# A nanobody against a putative TusB/DsrH sulphur relay protein

The target was the putative sulphur relay protein TusB/DsrH from Vibrio tapetis.

Target sequence: MLHIIKTIAGLNDAMQYSNESDEFILVEAAIYAANAGHKDFKLIHVAPERVFLLSADIDARGLNEFVDVRFEVVDFSGWVTLTERHSQTMTWD

Starting nanobody, numbered sequentially along the chain: QVQLVETGGGLVQPGGSLRLSCTASGFTVSTNDMTWYRQAPGKQRELVAVISTANDFINYTDSVRGRFTISRDNTKNMVYLQMNSLKPEDTAVYYCNVWRSDSWGQGTQVTVSS

Here is the predicted structure of the unmutated complex.
Amino acid sequence: MLHIIKTIAGLNDAMQYSNESDEFILVEAAIYAANAGHKDFKLIHVAPERVFLLSADIDARGLNEFVDVRFEVVDFSGWVTLTERHSQTMTWD
Amino acid sequence: QVQLVETGGGLVQPGGSLRLSCTASGFTVSTNDMTWYRQAPGKQRELVAVISTANDFINYTDSVRGRFTISRDNTKNMVYLQMNSLKPEDTAVYYCNVWRSDSWGQGTQVTVSS
């Protein structure tokens, strides 16, 4: 399953209900948690290769130099590719 | 022992509705996270909906959001899945469960076909 996470509250919930094969894309306000200096960075306790960041939301918030480099950054085309490799998606807001 | 009995499945036309019921025994629905899963022929069982007691929180897979509604009746120890605007891709055996349990019921068959 691909978890589409729009908020930090949604990040906490998605981590609780995920399985080992699940992947995560952080979008909108959830992108702030990808900064290692953010208090909610600790919510991301899965392997970093399972977590993806939407470049548009990083750019919109000026976070390019603050997000942890271990997370893969994807554009909208990359988001489509992530969606296609999973049988279903679940959005958390 | 945890036991789960799913009922309410059937054959419906596209756009139709069904209400699935889950009777739970061996545990209390009100104090556990409850889920609905489905399994189409030749596919793995997939999560459809979750209802959490701890957070008063409900979520769905995006393919069913706005069409399906999970609910529970704590006095009857039951969980429901109201399925509206059914599509052929919703054809599957539907299972309820408590989150992370390996104990499965027989499920209930839902078939959406003209």

All structures and binding effects here were computed rather than measured, and they may be mistaken.

## 1. Asparagine 59 to alanine

Changing the binder's asparagine 59 to alanine, in CDR2, was predicted to be harmful. Asn59 had rested against the target's Met90 and Trp92 and hydrogen-bonded to the backbone of Thr91. Alanine is too short to fill that space and has no amide for the bond, which may explain why the candidate could not be placed reliably.

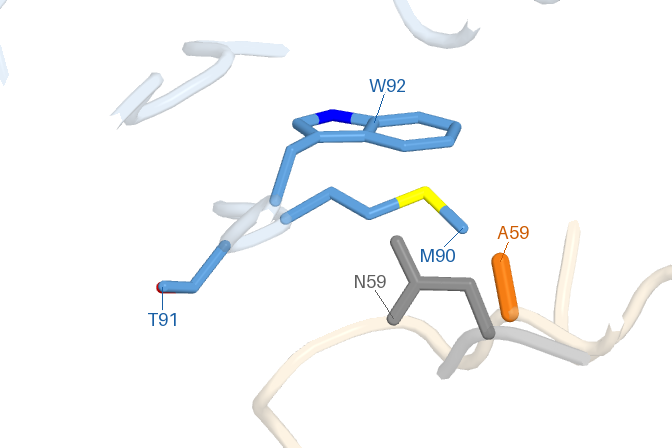
Asparagine 59 to alanine near Met90, Thr91 and Trp92, with the old side chain in gray, the new one in orange and the target's residues in blue. These views use one predicted model apiece and draw its polar contacts as dashes; a bond that most other predictions lack is treated as absent in the text.

## 2. Serine 52 to isoleucine

A second CDR2 edit, serine 52 to isoleucine, was predicted to be helpful. Serine had hydrogen-bonded to the target's Tyr17. Isoleucine gave up that bond but lay against both Tyr17 and Asp13, while the binder's Phe57 lost its contact with Asp13. Covering this helical surface with a branched hydrocarbon was apparently worth more than the hydroxyl's bond. The candidate became the current lead, and Ile52 was carried forward.

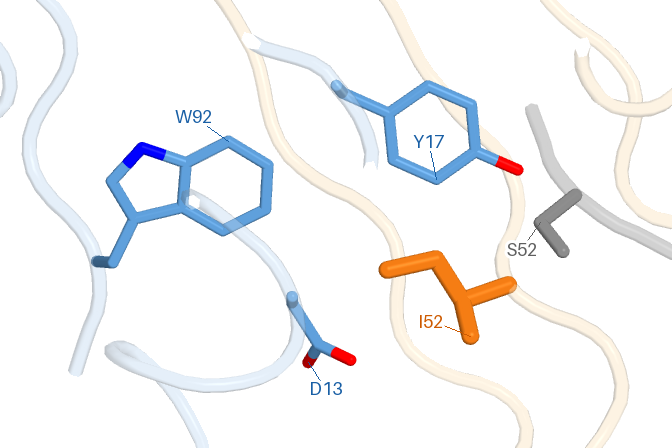
Serine 52 to isoleucine, with the target's Asp13, Tyr17 and Trp92.

## 3. Isoleucine 52 to tryptophan

With isoleucine 52 to tryptophan, the predicted effect was severely harmful. No dependable binding arrangement emerged. The rigid indole was probably too large for the space that isoleucine had occupied beside the target's Asp13 and Tyr17.

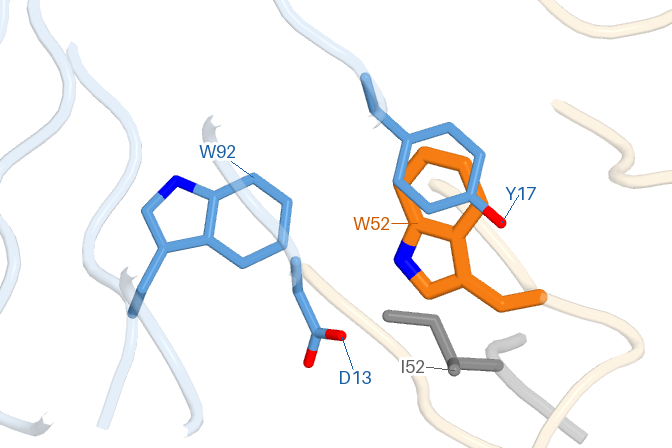
Isoleucine 52 to tryptophan beside the target's Asp13, Tyr17 and Trp92.

## 4. Isoleucine 52 to leucine

Isoleucine 52 to leucine was predicted to be very harmful. Leucine still met the target's Tyr17 but no longer Asp13, and a new hydrogen bond from the binder's Trp99 to the target's Gln16 backbone did not compensate. Leucine matches isoleucine in size but branches farther from the backbone, so shape seemed to matter more than hydrophobicity alone.

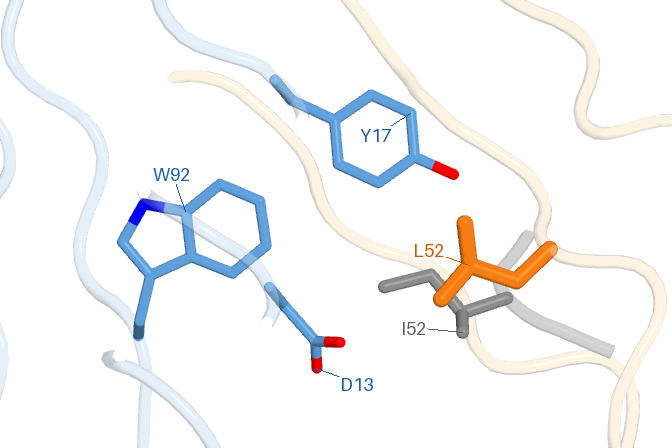
Isoleucine 52 to leucine, shown with Asp13, Tyr17 and Trp92 of the target.

## 5. Aspartate 33 to phenylalanine

In CDR1, aspartate 33 to phenylalanine was predicted to do great harm. Asp33 had both touched the target's Tyr17 and hydrogen-bonded to it. A phenyl ring cannot replace that bond and needs more room, plausible reasons why the modelled complex became uncertain.

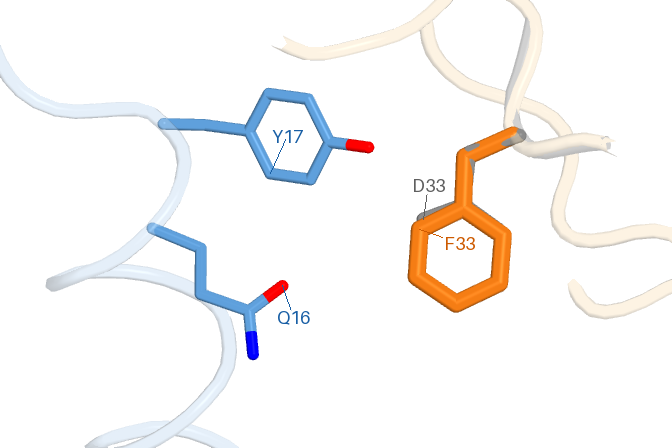
Aspartate 33 to phenylalanine, laid onto the earlier design's pose, with the target's Gln16 and Tyr17.

## 6. Aspartate 33 to asparagine

The prediction for aspartate 33 to asparagine was harmful. The amide kept a hydrogen bond to the target's Tyr17 but lost the close packing, although the binder's Leu47 gained contact with that tyrosine. A charged carboxylate generally accepts a stronger bond from a phenol than a neutral amide does, which could account for the difference.

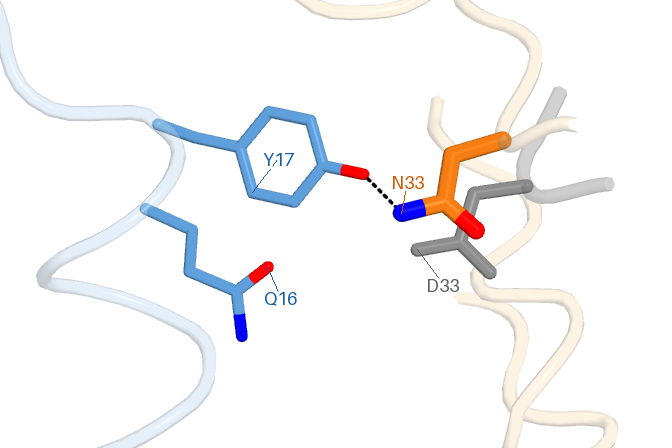
Aspartate 33 to asparagine near the target's Gln16 and Tyr17.

## 7. Valine 50 to threonine

Valine 50 to threonine, in CDR2, was predicted to be strongly harmful. Valine had sat against the target's Tyr17, whereas threonine only grazed Tyr17 and Met90. The binder's Thr35 also lost its contact with the tyrosine. Since the edit swapped a methyl for a hydroxyl with little change in shape, the site appeared to need a nonpolar surface.

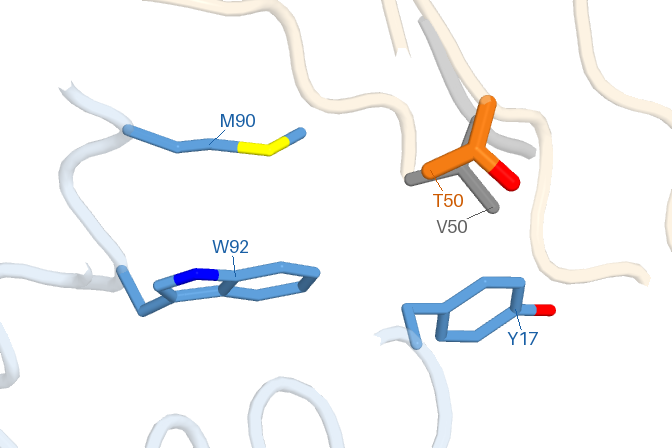
Valine 50 to threonine among the target's Tyr17, Met90 and Trp92.

## 8. Asparagine 59 to histidine

Substantial harm was predicted for asparagine 59 to histidine. The candidate had no well-defined position on the target. Histidine can form hydrogen bonds, but its ring may have been unable to reach the target's Thr91 backbone while fitting against Met90 and Trp92, as asparagine had.

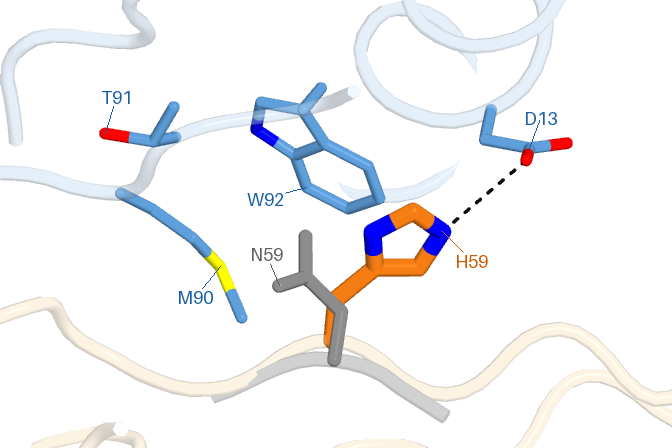
Asparagine 59 to histidine, with the target's Asp13, Met90, Thr91 and Trp92.

## 9. Tryptophan 99 to isoleucine

In CDR3, tryptophan 99 to isoleucine was predicted to be harmless, with no clear gain either. In the current lead, Trp99 only brushed the target's Tyr17. Isoleucine made fuller contact with it, and the binder's Leu47 also reached it. The indole thus seemed dispensable, and extra nonpolar contact here seemed to earn little. The edit was not kept.

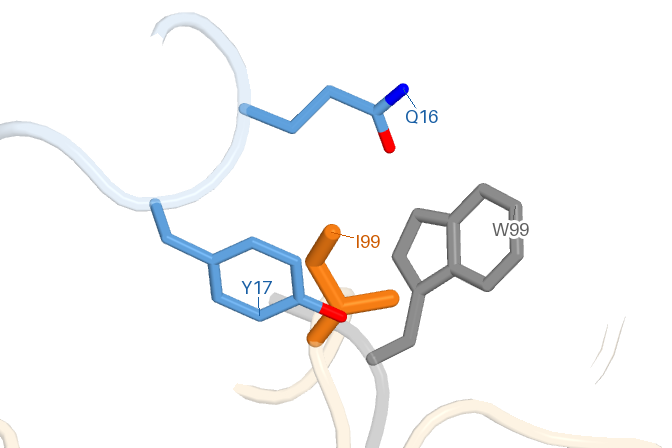
Tryptophan 99 to isoleucine beside the target's Gln16 and Tyr17.

## 10. Isoleucine 52 to methionine

Isoleucine 52 to methionine was predicted to be harmful. Like leucine, methionine retained contact with the target's Tyr17 and lost Asp13. Its flexible chain may have adapted better than leucine or tryptophan, but it did not reproduce isoleucine's fit against both residues.

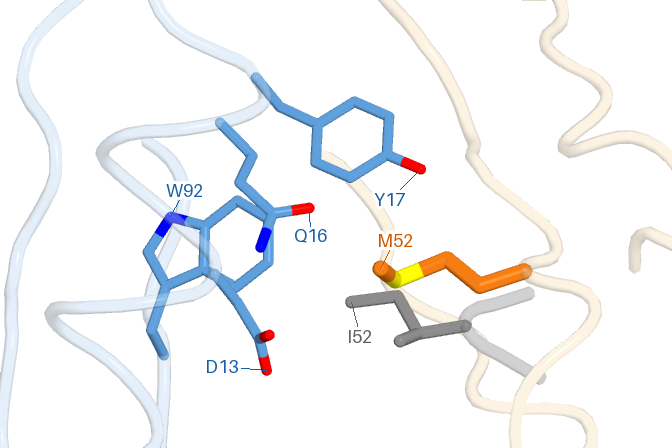
Isoleucine 52 to methionine, with Asp13, Gln16, Tyr17 and Trp92 of the target.

## 11. Aspartate 33 to isoleucine

The edit of aspartate 33 to isoleucine was predicted to be highly harmful. It removed the carboxylate that had bonded to the target's Tyr17, and the resulting complex could not be modelled with confidence. Isoleucine is smaller than phenylalanine, so the missing polar group looked a likelier cause than bulk alone.

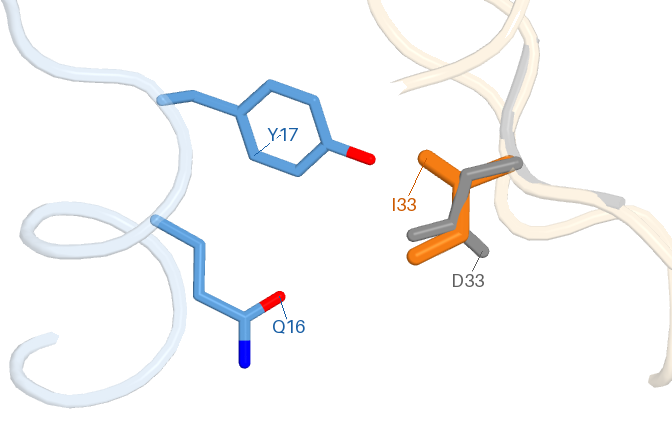
Aspartate 33 to isoleucine, overlaid on the earlier design's pose, with the target's Gln16 and Tyr17.

## 12. Asparagine 59 to lysine

Asparagine 59 to lysine carried a prediction of severe harm. No reliable complex was obtained. Although lysine can donate hydrogen bonds, its long, charged side chain was probably a poor substitute for a short amide lying against the target's Met90 and Trp92 and bonding to the Thr91 backbone.

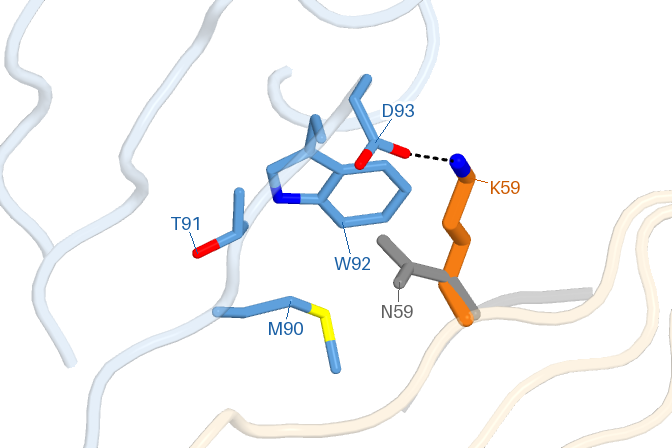
Asparagine 59 to lysine near the target's Met90, Thr91, Trp92 and Asp93.

## 13. Asparagine 59 to phenylalanine

For asparagine 59 to phenylalanine, the predicted effect was very harmful. The binder's placement again became doubtful. An aromatic ring often suits neighbours like the target's Met90 and Trp92, but here it probably crowded them, and it offered no hydrogen bond to Thr91.

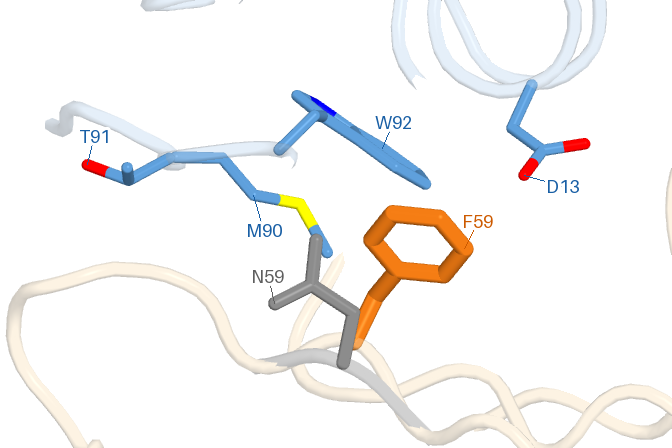
Asparagine 59 to phenylalanine, laid onto the earlier design's pose, with the target's Asp13, Met90, Thr91 and Trp92.

## 14. Valine 50 to glycine

Valine 50 to glycine was predicted to be very harmful. Glycine made no lasting contact with the target, and the binder's Thr35 again lost touch with the target's Tyr17. The binder's Arg100 gained a hydrogen bond to the target's Ser18 backbone, without rescuing the candidate. Together with threonine, this suggested that valine's nonpolar bulk supported the packing around Tyr17.

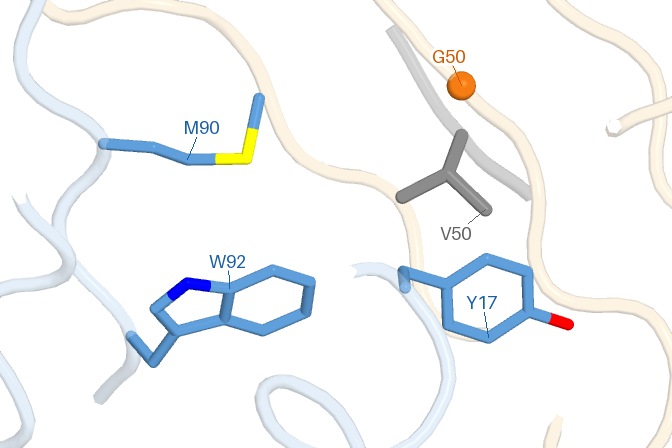
Valine 50 to glycine, with the target's Tyr17, Met90 and Trp92.

## 15. Aspartate 33 to valine

Marked harm was predicted for aspartate 33 to valine. Valine is close to aspartate in size, yet the candidate found no convincing arrangement on the target. Every nonpolar replacement had now fared worse than asparagine, pointing to the hydrogen bond with the target's Tyr17 as this position's main contribution.

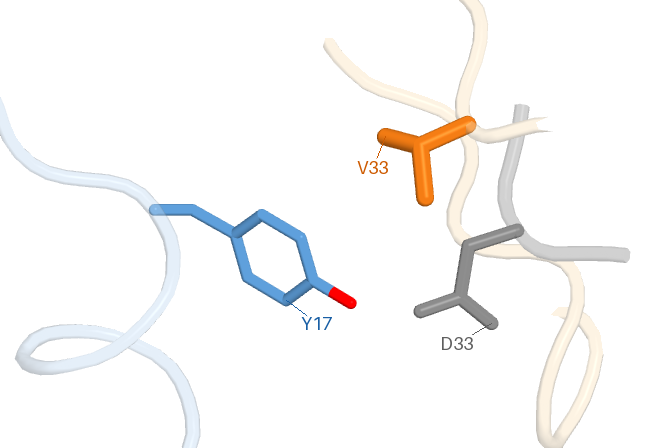
Aspartate 33 to valine beside the target's Tyr17.

## 16. Asparagine 59 to leucine

Asparagine 59 to leucine was predicted to be strongly harmful. Leucine roughly mimics asparagine's outline but cannot bond to the target's Thr91 backbone, and the complex was once more unresolved. Small alanine had cost less than any larger replacement, suggesting that the site both valued the amide and had little tolerance for bulk.

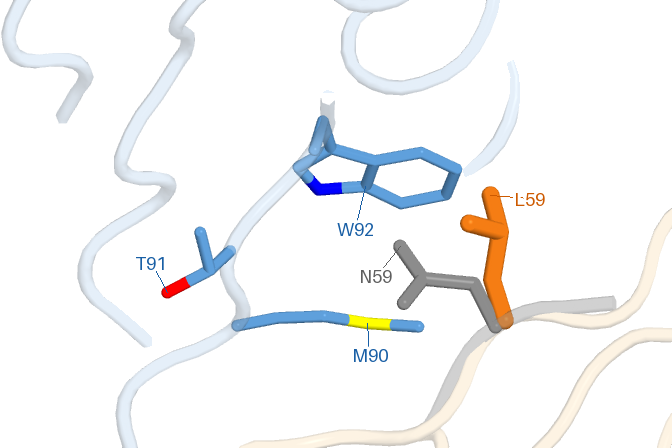
Asparagine 59 to leucine, overlaid on the earlier design's pose, with the target's Met90, Thr91 and Trp92.

## 17. Phenylalanine 57 to histidine

In CDR2, phenylalanine 57 to histidine was predicted to be harmless but no improvement. Phenylalanine had leaned against the target's Trp92, whereas histidine hydrogen-bonded to Asp13. An aromatic contact seemed to have been traded for a polar one of similar value. The current lead kept Phe57.

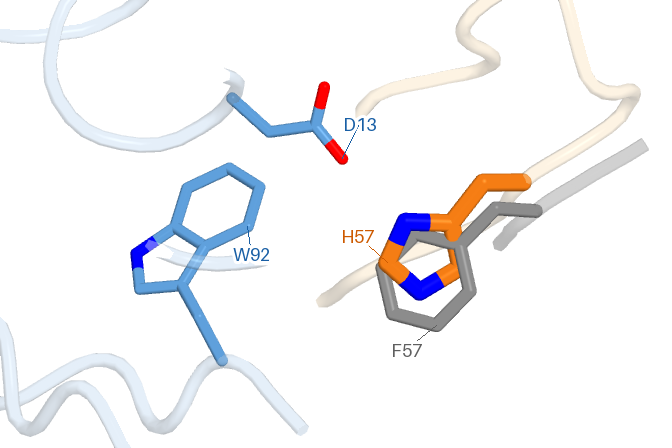
Phenylalanine 57 to histidine, with the target's Asp13 and Trp92.

## 18. Tryptophan 99 to glutamate

The CDR3 edit tryptophan 99 to glutamate was predicted to be helpful. Tryptophan had only skimmed the target's Tyr17, and glutamate just brushed Gln16 and Tyr17, so its own contacts did not explain the gain. The neighbouring binder residue Arg100, however, now lay against Tyr17. Glutamate may have helped position that arginine in a way that neither tryptophan nor isoleucine did. This candidate, with Ile52 and Glu99, became the current lead.

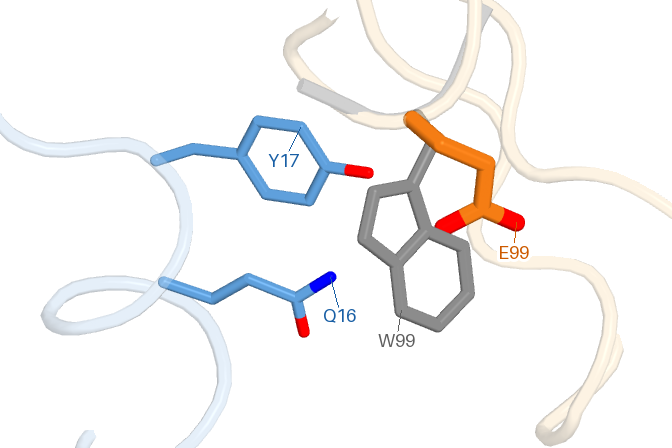
Tryptophan 99 to glutamate near the target's Gln16 and Tyr17.

## 19. Arginine 100 to lysine

Arginine 100 to lysine, also in CDR3, was predicted to be harmless, leaving the candidate about level with the current lead. Arginine had lain against the target's Tyr17 and hydrogen-bonded to the backbones of Gln16 and Ser18. Lysine preserved all but the Gln16 bond, suggesting that either long, positive side chain could serve. The edit was not adopted.

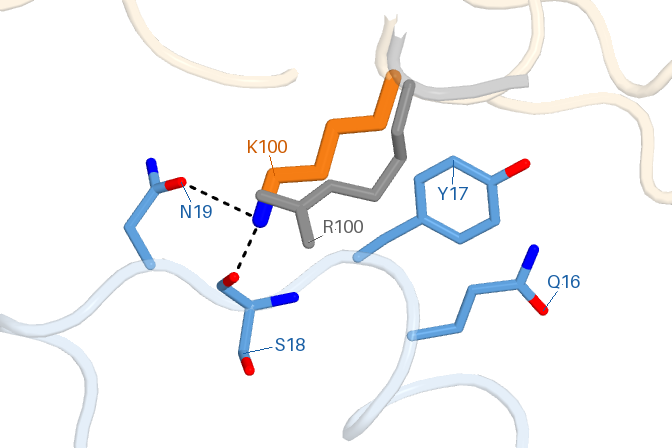
Arginine 100 to lysine, with the target's Gln16, Tyr17, Ser18 and Asn19.

## What the target wants from a binder

The best design was candidate 18, combining serine 52 to isoleucine with tryptophan 99 to glutamate. It was predicted to be far better than the start, and its interface was modelled with confidence.

Final sequence: QVQLVETGGGLVQPGGSLRLSCTASGFTVSTNDMTWYRQAPGKQRELVAVIITANDFINYTDSVRGRFTISRDNTKNMVYLQMNSLKPEDTAVYYCNVERSDSWGQGTQVTVSS

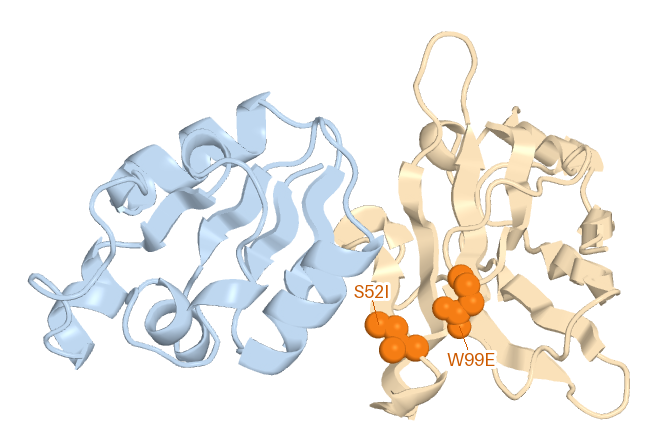
The whole final complex, with the target in pale blue, the binder in pale orange and the side chains that differ from the start as orange spheres.

The predictions favored a close fit around the target's helical Tyr17, which the binder's Asp33, Thr35, Val50, Ile52 and Arg100 all contacted. They preferred a carboxylate at 33 for the hydrogen bond, nonpolar valine at 50, which also met the target's Trp92, and isoleucine at 52, which also reached Asp13. Glutamate was the best residue tried at 99. Position 100 accepted arginine or lysine, and 57 accepted phenylalanine or histidine.

The other anchor was the target's strand from Gln88 to Trp92, where the predictions favored the compact amide of the binder's Asn59. The framework residues Glu46, Leu47, Thr61, Asp62, Ser63 and Arg65 also met this strand, with Asp62 bonding through both backbone and side chain, but their preferences went untested.

The predictions argued against nonpolar residues at 33, a hydroxyl or a missing side chain at 50, longer or differently branched side chains at 52, and every replacement tried at 59, especially the bulkier ones.